# Refining an Antibody Fv Against an ABM Domain-Containing Protein

The target is an ABM domain-containing protein from an unclassified member of the Chloroflexota.

Target sequence: MPRIVVTAAVKDVEAWLKFKPELIAQMSAVASDGTSYVAMDGSNRVASTWDVPDMEAFQAAQTAASAEMAEAMERYGMIPPATVYIEK

Starting antibody Fv, VH and VL: VH: QVQLKESGPGLVQPSQTLSLTCTVSGFSLTKYTVNWVRQATGRGLEWMGGVYADGYQQYNSALKSRLTITRDTSKSQVFLKMHSLQSEDTATYYCAREGILGWLAYQYIDAWGQGTTVTVSS VL: DIQMTQSPASLSASLGETVTIECRASEDIYGWLAWYQQKPGKSPQLLIYNKNVLETGVPSRFSGSGSGTQYSLKINSLQSEDVASYFCQHALYQPLTFGGGTKLELK

Modelled complex:
């Protein structure tokens, strides 16, 4: 069961942090144990870590809801695309 | 409409430097990764390297010692420069855009240029 | 790096036949696989992404399947316009790597 790291730029870090409960809810079908990180240099780079028990289900969820998720991420200040790292 | 178009010399001599330009339209280089992929006649596809939306560059380890990829986002252009050409560098060179599905970058190519053929011969 | 191995290297088939092309990854890619079609003299084009999702405009006679390290492209009821080379590619992480290709010809 891999863990993943998702990194992205955001328009406003405080706004992104307020988005966290909604992001957790939106990810809940495919990911758990979401933890958020901010850059120590004060930049607009952020990261989150997640447990993803089924990477195929995660991929399918991204495909099935891609337009809706893209609109939500824009509304909450995410600057696409996000980069995903997978545990080795 | 998304388009990518490669341009450059068709014939170069061994040991010379190859310079190719990829001109894109219908999308912003600041939002999409663009790669260079080449194909020798009758052979498979070889990823050479690319430039991410944020400007970060990645290279095929076999080519990185002689390959530089750069871009000019204001002109919508991506450039390839490869030194020390040899006959096995004879190929069709494509620029290619990685897709975005929703908010996540996917590392599959959703748009290809038409390709430019480069022959390395004396 | 993930190596992609594709078989067969070439394939001859008759109109109306069903053909299958195999692709093996050197490690689990979790269904993060694409197939490309390259017709003679043309650039490659995306055919299938996420192992089994057809790109817009791709006929339903094309399908993809697989899991883990083993994936397949199937063409039902082969038509003359399906004469092409086909390439698999993993989309999990850089570097991007492609299978060696399968050249499909008519008998």

Structures and outcomes alike were computed here, so every change in binding is a prediction, not a measurement.

## VH Leu101→Tyr, Gly102→Trp, Trp103→Phe; VL Gly31→Arg

What these replacements in CDR-H3 and CDR-L1 were predicted to do to binding was weaken it. The starting design therefore stayed as the baseline, meaning the best design so far. Leu101 had packed on the target's Thr63 and Ser66, but Tyr101 found no steady contact. Trp103 had covered a broad patch and hydrogen-bonded to Gln62; Phe103 kept only Met73. Trp102 and Arg31 added contacts of their own. The loss at 101 and 103 probably outweighed them, though the four changes cannot be separated.

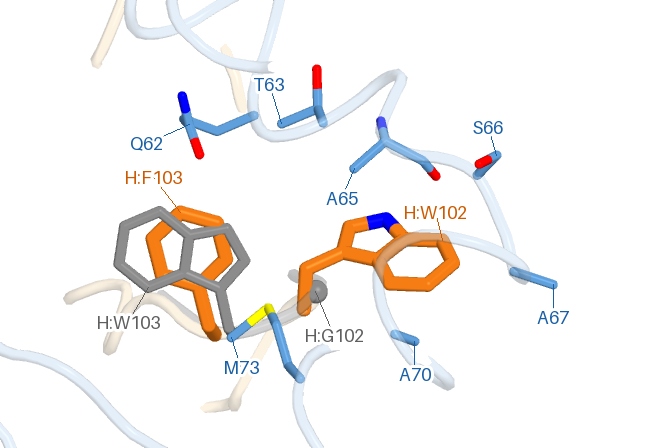
Trp103→Phe and Gly102→Trp in VH, with the old side chains gray, the new ones orange and target residues including Gln62, Ser66 and Met73 blue. Only one of the repeated predictions is pictured each time, with dashes for its possible hydrogen bonds; only those that persist from model to model count as bonds in the text.

## VH Ala105→Asn; VL Gly31→Pro

The expected consequence of this pair was weakened binding, and the baseline stood. Ala105, in CDR-H3, had packed on the target's Pro81 and paired backbone to backbone with Ala82. Gly31, in CDR-L1, had offered a backbone hydrogen bond to Gln59. The model could not settle on a pose for the candidate, so the fate of these contacts is unknown. One plausible factor is that proline has no backbone N–H to donate.

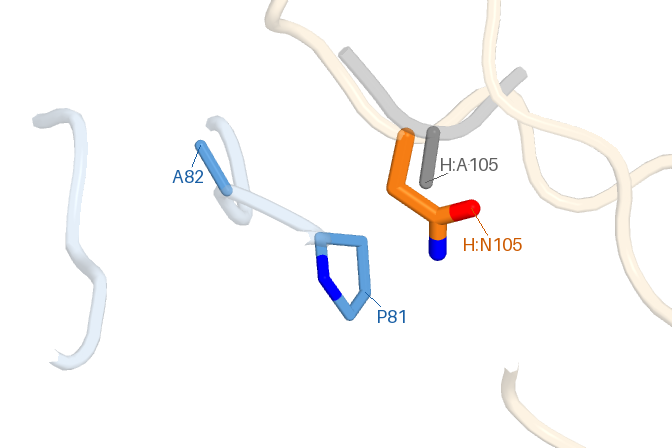
VH Ala105→Asn beside the target's Pro81 and Ala82.

## VH Leu104→Ile; VL Leu92→Pro

This candidate was scored with one replacement in CDR-H3 and one in CDR-L3, and the predicted verdict was inconsequential. The baseline was kept. Leu104 had packed on the target's Gln62, Ala82 and Val84; Ile104 touched Phe58 and Val84 instead. Leu92 had only grazed Ile86, and Pro92 made no steady contact. Leucine and isoleucine are similar in size and greasiness, which may be why little changed.

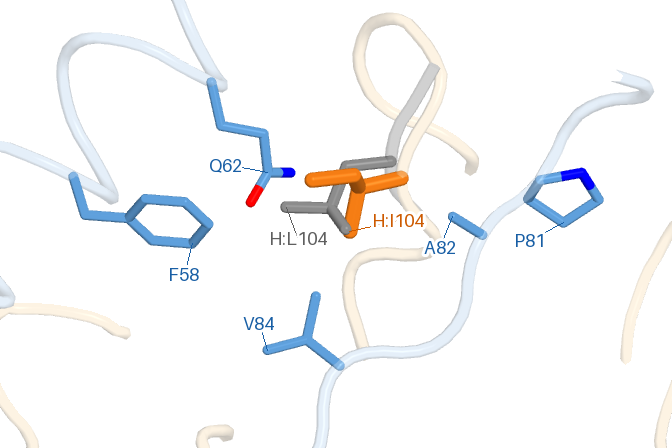
VH Leu104→Ile near the target's Phe58, Gln62, Ala82 and Val84.

## VH Gly102→Ala; VL Trp32→Tyr, Val53→Arg

What this trio was predicted to do to binding was leave it much as it was, so nothing was carried forward. In CDR-H3, Ala102 gained packing on the target's Ser66. In CDR-L1, Tyr32 kept Trp32's contact with Gln59 and exchanged Phe58 for Met55. In CDR-L2, Arg53 packed on Thr63 just as Val53 had. One aromatic ring standing in for another probably helped to preserve the surface.

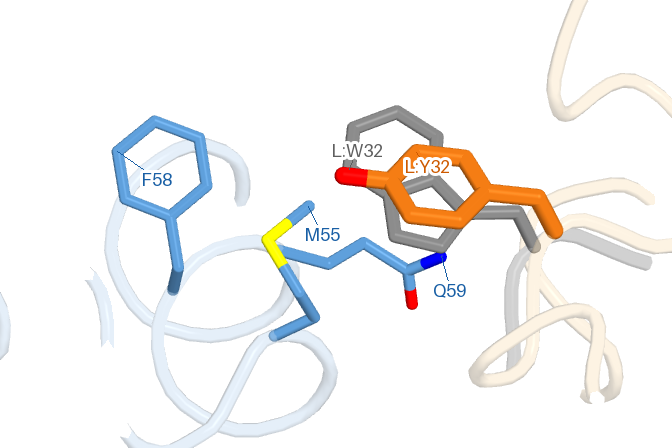
VL Trp32→Tyr against the target's Met55, Phe58 and Gln59.

## VH Ile100→Gly, Leu101→Arg; VL Tyr49→Ile, Tyr93→Gln

The consequence, as modelled, was preserved binding, with no change of baseline. Yet contacts were lost in CDR-H3: Ile100 had packed on the target's Pro81 and Leu101 on Thr63 and Ser66, while Gly100 touched nothing and Arg101 only grazed Ala70. Tyr93, in CDR-L3, gave up a hydrogen bond to Lys88. Framework Tyr49 had little to lose. VH Tyr52 newly packed on Pro81, which may have compensated in part, but the contacts do not fully explain the result.

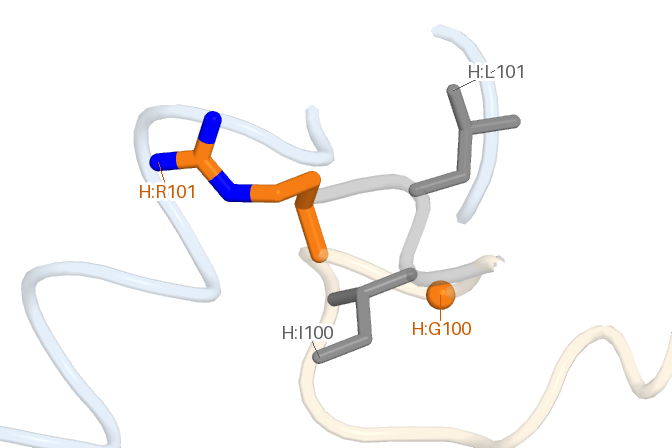
VH Leu101→Arg and Ile100→Gly, with the old binder laid onto the new pose and no target residue close enough to be drawn.

## VH Leu101→Thr, Leu104→Ile

Scoring this CDR-H3 double replacement gave a predicted verdict of inconsequential, and the baseline remained. Thr101 made only light contact with the target's Gln62 and Thr63, where Leu101 had packed on Thr63 and Ser66. Ile104 held on to Gln62 and Val84 but let go of Ala82. The likely reading is that much of the leucine contact at these two positions was dispensable.

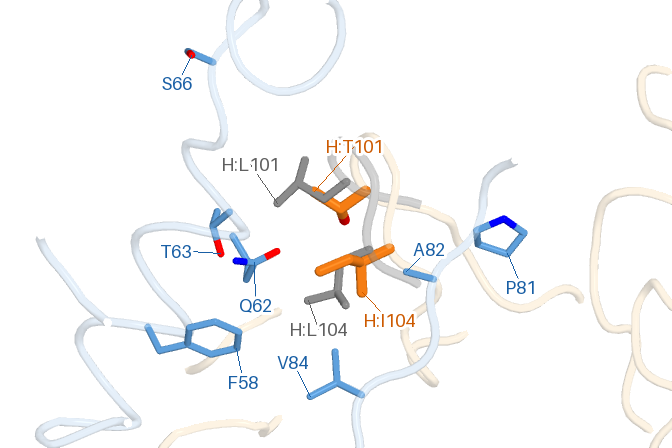
VH Leu104→Ile and Leu101→Thr near target residues including Gln62, Thr63, Ser66 and Val84.

## VH Leu101→Ile; VL Leu92→Arg

What this pair was predicted to do to binding was leave it about as it was; the baseline did not move. Ile101 lost Leu101's contacts in CDR-H3, although neighbouring Trp103 picked up the target's Ala70. In CDR-L3, Arg92 packed on Ile86 and hydrogen-bonded to the backbone of Glu87. Those gains may simply have offset the loss at 101.

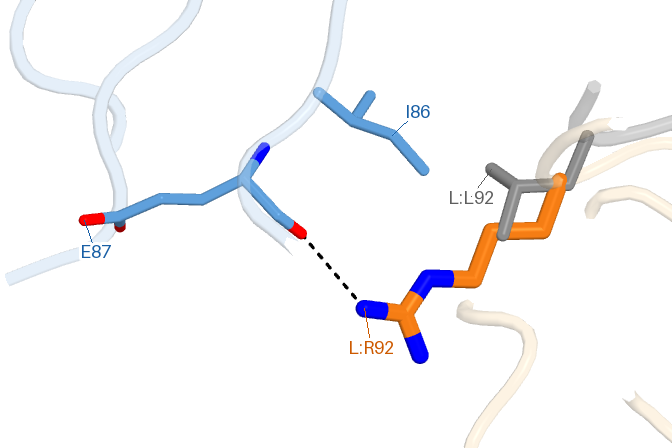
VL Leu92→Arg reaching the target's Ile86 and Glu87.

## VL Tyr30→Arg, Gly31→Arg, Tyr49→Lys, Val53→Asp

The predicted consequence of these four light-chain replacements was severely weakened binding, so they were dropped. Tyr30 had packed on the target's Met55 and Ile86, Gly31 had hydrogen-bonded through its backbone to Gln59, and Val53 had packed on Thr63. No reliable pose emerged for the candidate. Swapping Tyr30's aromatic ring for a charge is a plausible cause, but four new charges arrived together.

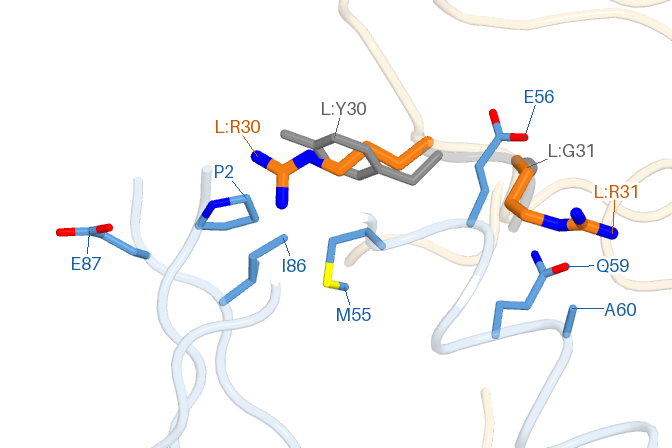
VL Tyr30→Arg and Gly31→Arg, with the variant laid onto the earlier design's pose, near target residues including Met55, Glu56, Gln59 and Ile86.

## VH Leu104→Val; VL Val53→Phe

This candidate, with one replacement in CDR-H3 and one in CDR-L2, was scored, and the predicted verdict was beneficial. Both replacements entered the baseline. Val104 touched the target more lightly than Leu104 had. Phe53 kept Thr63 and added Ala64, while Trp103 gained Ala70 and VL Asn50 gained packing on Thr63. The larger hydrophobic surface of Phe53 probably contributed, though the pair was never separated.

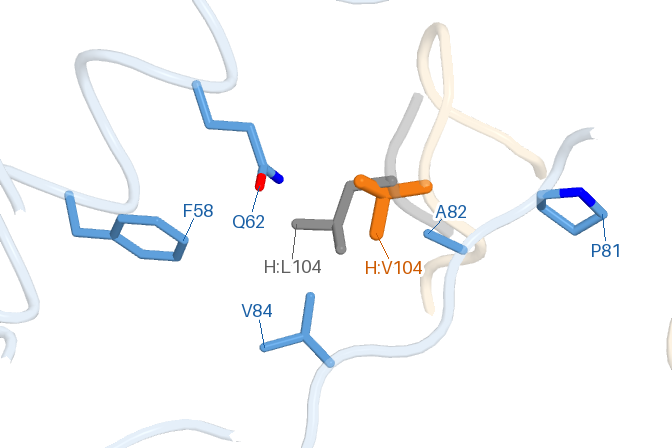
VH Leu104→Val near the target's Phe58, Gln62, Pro81, Ala82 and Val84.

## VH Tyr52→Glu, Ala105→Gln; VL Trp32→Tyr

What this trio was predicted to do to binding was strengthen it, and all three joined the baseline. Position 52, in CDR-H2, made no steady contact before or after. Gln105 preserved both the packing on the target's Pro81 and the backbone pairing with Ala82. Tyr32 kept Gln59 and added Met55, and neighbouring Tyr30 now packed on Ile86. That extra aromatic contact in CDR-L1 may have helped, but no single replacement can claim the gain.

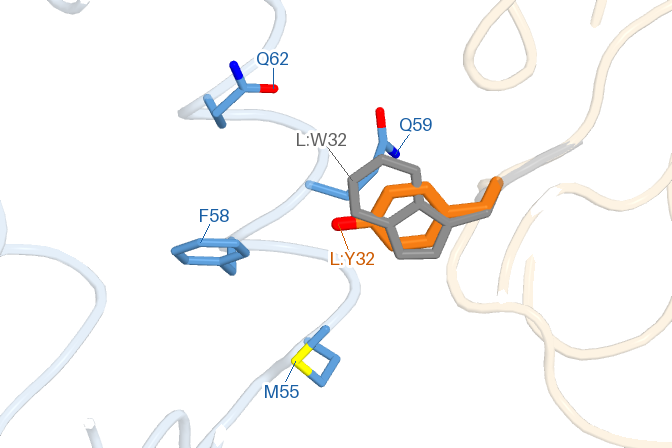
VL Trp32→Tyr near the target's Met55, Phe58, Gln59 and Gln62.

## VL Tyr32→Arg, Lys51→Arg, Phe53→Met

The expected consequence was a large loss of binding, and the baseline was retained. Arg32 hydrogen-bonded to the target's Gln59 but lost Met55. In CDR-L2, Arg51 formed a salt bridge with Glu56, while Met53 lost Phe53's hold on Thr63. Losing two aromatic rings probably cost more than the new polar contacts returned.

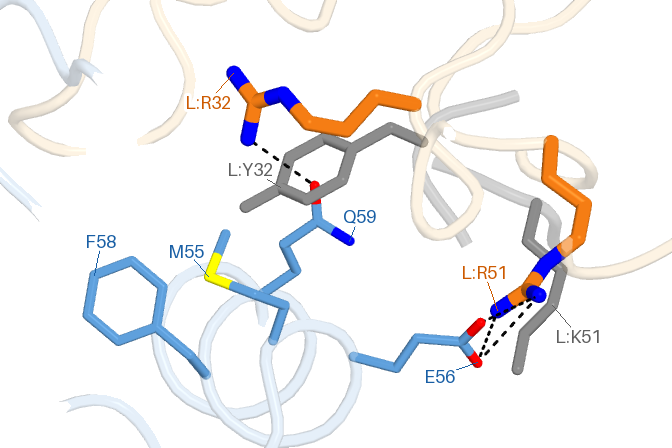
VL Tyr32→Arg and Lys51→Arg near the target's Met55, Glu56, Phe58 and Gln59.

## VH Gln105→Ile; VL Tyr30→Ala, Asn50→Thr

Scored together, these replacements drew a predicted verdict of strongly detrimental, and none was kept. Ile105 retained Gln105's contacts with the target's Pro81 and Ala82. Ala30 lost packing on Ile86 and the backbone hydrogen bond to Gln59. Thr50 kept its packing but lost Asn50's hydrogen bond to Thr63. The missing tyrosine ring is a likely contributor.

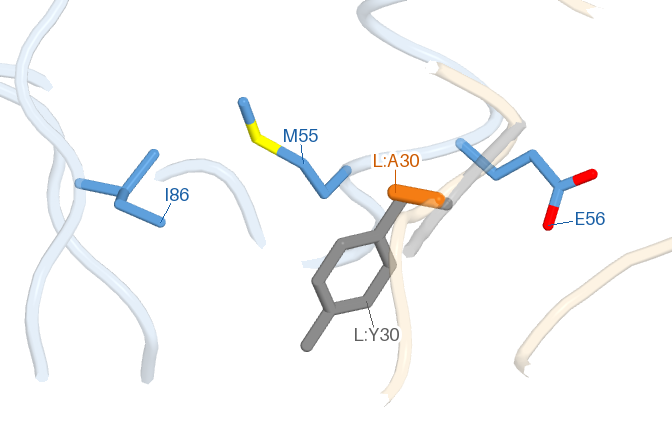
VL Tyr30→Ala near the target's Met55, Glu56 and Ile86.

## VH Lys31→Val; VL Tyr30→Glu, Phe53→His, Tyr93→Ile

What this set was predicted to do to binding was weaken it greatly, leaving the baseline unchanged. Val31, in CDR-H1, gained the target's Pro80. Glu30 kept only Met55 of Tyr30's contacts. His53 still packed on Thr63, and Ile93 merely brushed Ile86 and Lys88. Placing an acidic side chain close to the target's Glu56 probably hurt, since like charges repel.

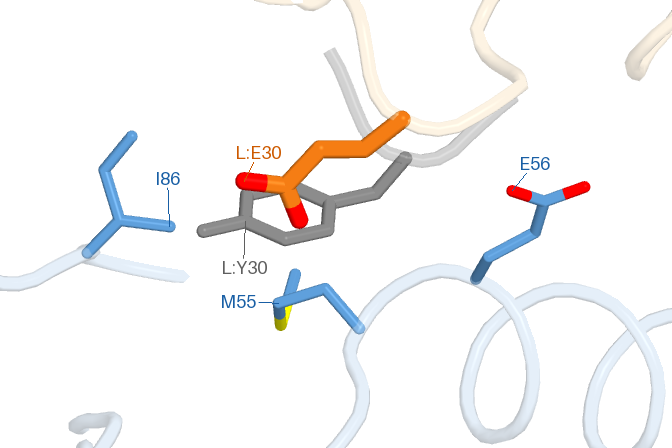
VL Tyr30→Glu near the target's Met55, Glu56 and Ile86.

## VH Glu98→Pro, Trp103→Phe, Tyr106→Gln, Gln107→Asn

The predicted consequence of this CDR-H3 set was strengthened binding, and all four were carried forward. Positions 98, 106 and 107 made no steady contact before or after. Phe103 kept the target's Ala70, Met73 and Met78, added Glu74 and Pro80, and retained the backbone pairing with Ala82, but gave up Val6 and Met69. VL Tyr49 gained Thr63, while contacts elsewhere were lost. The contacts do not clearly account for the gain.

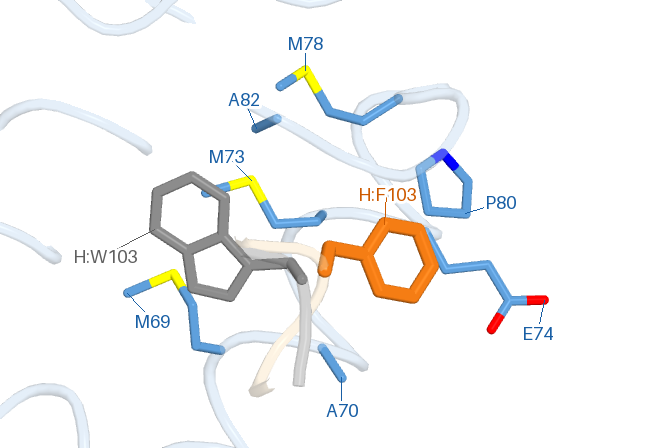
VH Trp103→Phe among target residues including Ala70, Met73, Glu74, Met78 and Pro80.

## VH Leu101→Gln, Gln105→Met; VL Tyr32→Arg

This candidate was scored, and the predicted verdict was heavily detrimental; the baseline held. Gln101 exchanged Leu101's packing for a hydrogen bond to the target's Ser66. Met105 added Pro81 and kept the backbone pairing with Ala82. Arg32 still packed on Gln59, but Tyr30 lost Glu56 and its backbone hydrogen bond to Gln59. Replacing an aromatic ring with a charge at 32 may have disturbed that neighbour.

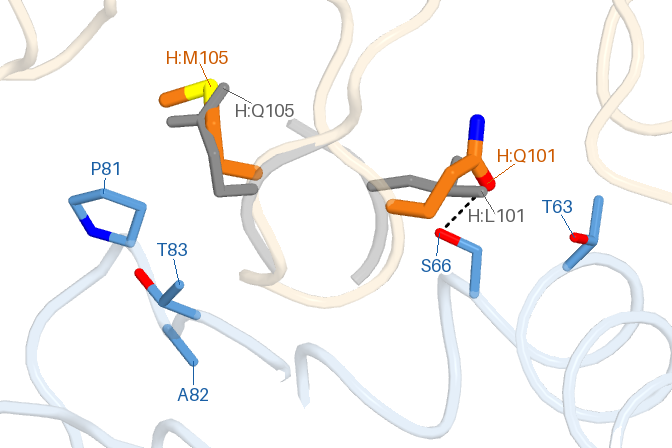
VH Leu101→Gln and Gln105→Met near target residues including Ser66, Pro81 and Ala82.

## VH Lys31→Ser, Ile100→Pro, Gln105→Phe; VL Phe53→Asn

What these four were predicted to do to binding was weaken it severely, and they were set aside. The binder's whole pose shifted. Phe105 packed on the target's Phe58 and Val84 but lost the backbone pairing with Ala82; Pro100 lost Pro81; Asn53 kept Thr63 but not Ala64. A bulky aromatic at 105 may have forced the loop to move, though the other changes could have contributed.

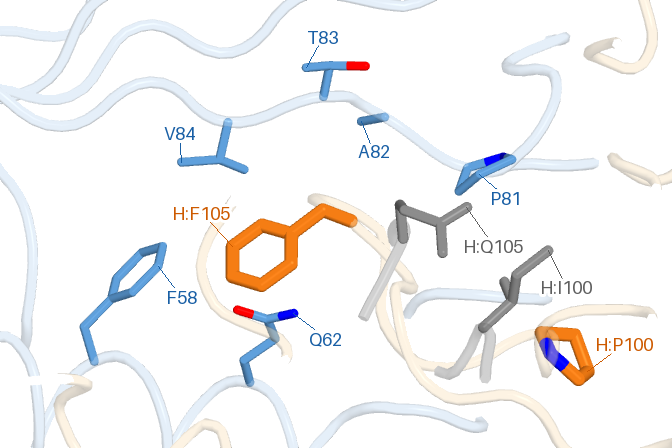
VH Gln105→Phe and Ile100→Pro near target residues including Phe58, Pro81, Ala82 and Val84.

## VL Tyr30→Ser, Tyr49→Phe, Asn50→Phe

The modelled consequence was weakened binding, so the baseline persisted. Ser30 only grazed the target's Glu56, losing Met55, Ile86 and the backbone hydrogen bond to Gln59. Phe49 loosened its contact with Thr63. Phe50 packed on Glu56, Gln59 and Ala60 but lost Asn50's hydrogen bond to Thr63. Serine is probably too small to replace the tyrosine ring.

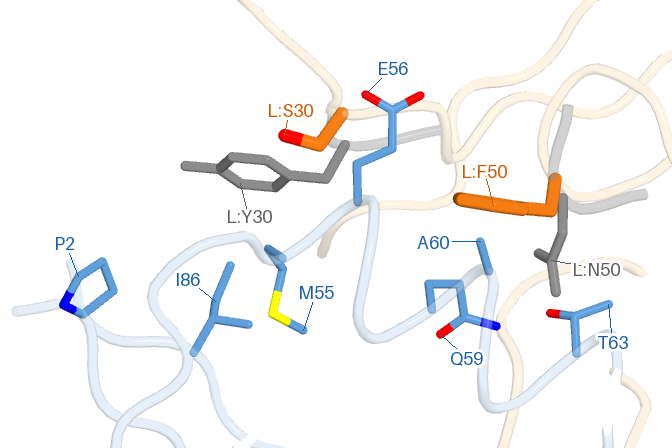
VL Asn50→Phe and Tyr30→Ser near target residues including Met55, Glu56, Gln59, Thr63 and Ile86.

## VL Gly31→His, Asn50→Lys

Scored as a pair, these replacements received a predicted verdict of strongly detrimental, and the baseline was unchanged. His31 gained packing and a hydrogen bond with the target's Glu56, and Lys50 kept every contact Asn50 had made. Small losses appeared at VH Phe103, VL Tyr30 and VL Tyr49. Those contacts do not explain so large a drop.

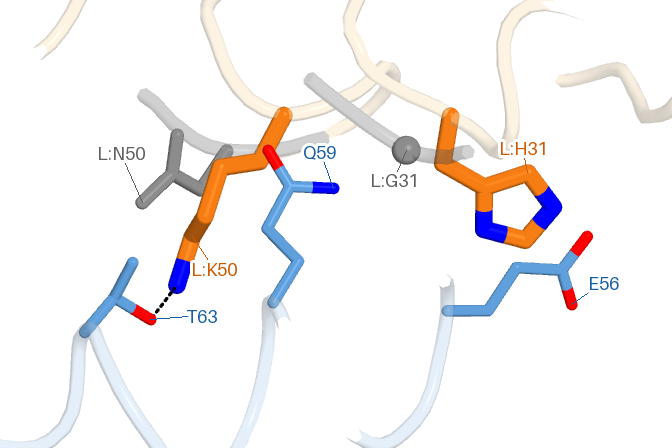
VL Asn50→Lys and Gly31→His near the target's Glu56, Gln59 and Thr63.

## The best design

The best design was the baseline that first carried Phe103, predicted to bind far better than the start.

Final VH and VL: VH: QVQLKESGPGLVQPSQTLSLTCTVSGFSLTKYTVNWVRQATGRGLEWMGGVEADGYQQYNSALKSRLTITRDTSKSQVFLKMHSLQSEDTATYYCARPGILGFVQQNYIDAWGQGTTVTVSS VL: DIQMTQSPASLSASLGETVTIECRASEDIYGYLAWYQQKPGKSPQLLIYNKNFLETGVPSRFSGSGSGTQYSLKINSLQSEDVASYFCQHALYQPLTFGGGTKLELK

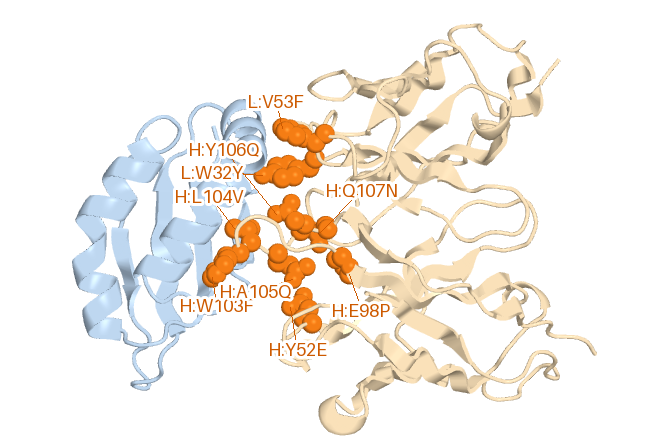
The whole final complex, with the target pale blue, the binder pale orange and the side chains that differ from the start shown as orange spheres.

## What this target wants from a binder

The predictions favor an aromatic, mostly uncharged light-chain surface. Tyr30 is the clearest case: Arg, Ala, Glu and Ser all appeared in weakened candidates. Tyr is also favored at 32, where Arg twice accompanied large losses. Phe suits 53, beside the target's Thr63 and Ala64; Met, His and Asn there all came with large losses. Gly31 and Asn50 are best left alone, and Lys51 is a sensible partner for the acidic Glu56.

In CDR-H3, the predictions favor a hydrophobic aromatic at 103 against the target's Ala70, Met73 and Met78. Phe there appeared in one weaker and one stronger candidate, so its value depends on its company. Gln fits 105, where the backbone pairs with Ala82; Ile, Met and Phe all came with large losses. Position 104 accepts Ile or Val, and 101 tolerates several side chains, though Tyr and Gln appeared in weaker candidates.

What to avoid is charge at VL 30 or 32, and trust in a new contact for its own sake: several losing candidates gained hydrogen bonds or a salt bridge. Most replacements were tested in groups, so these are leanings, not rules.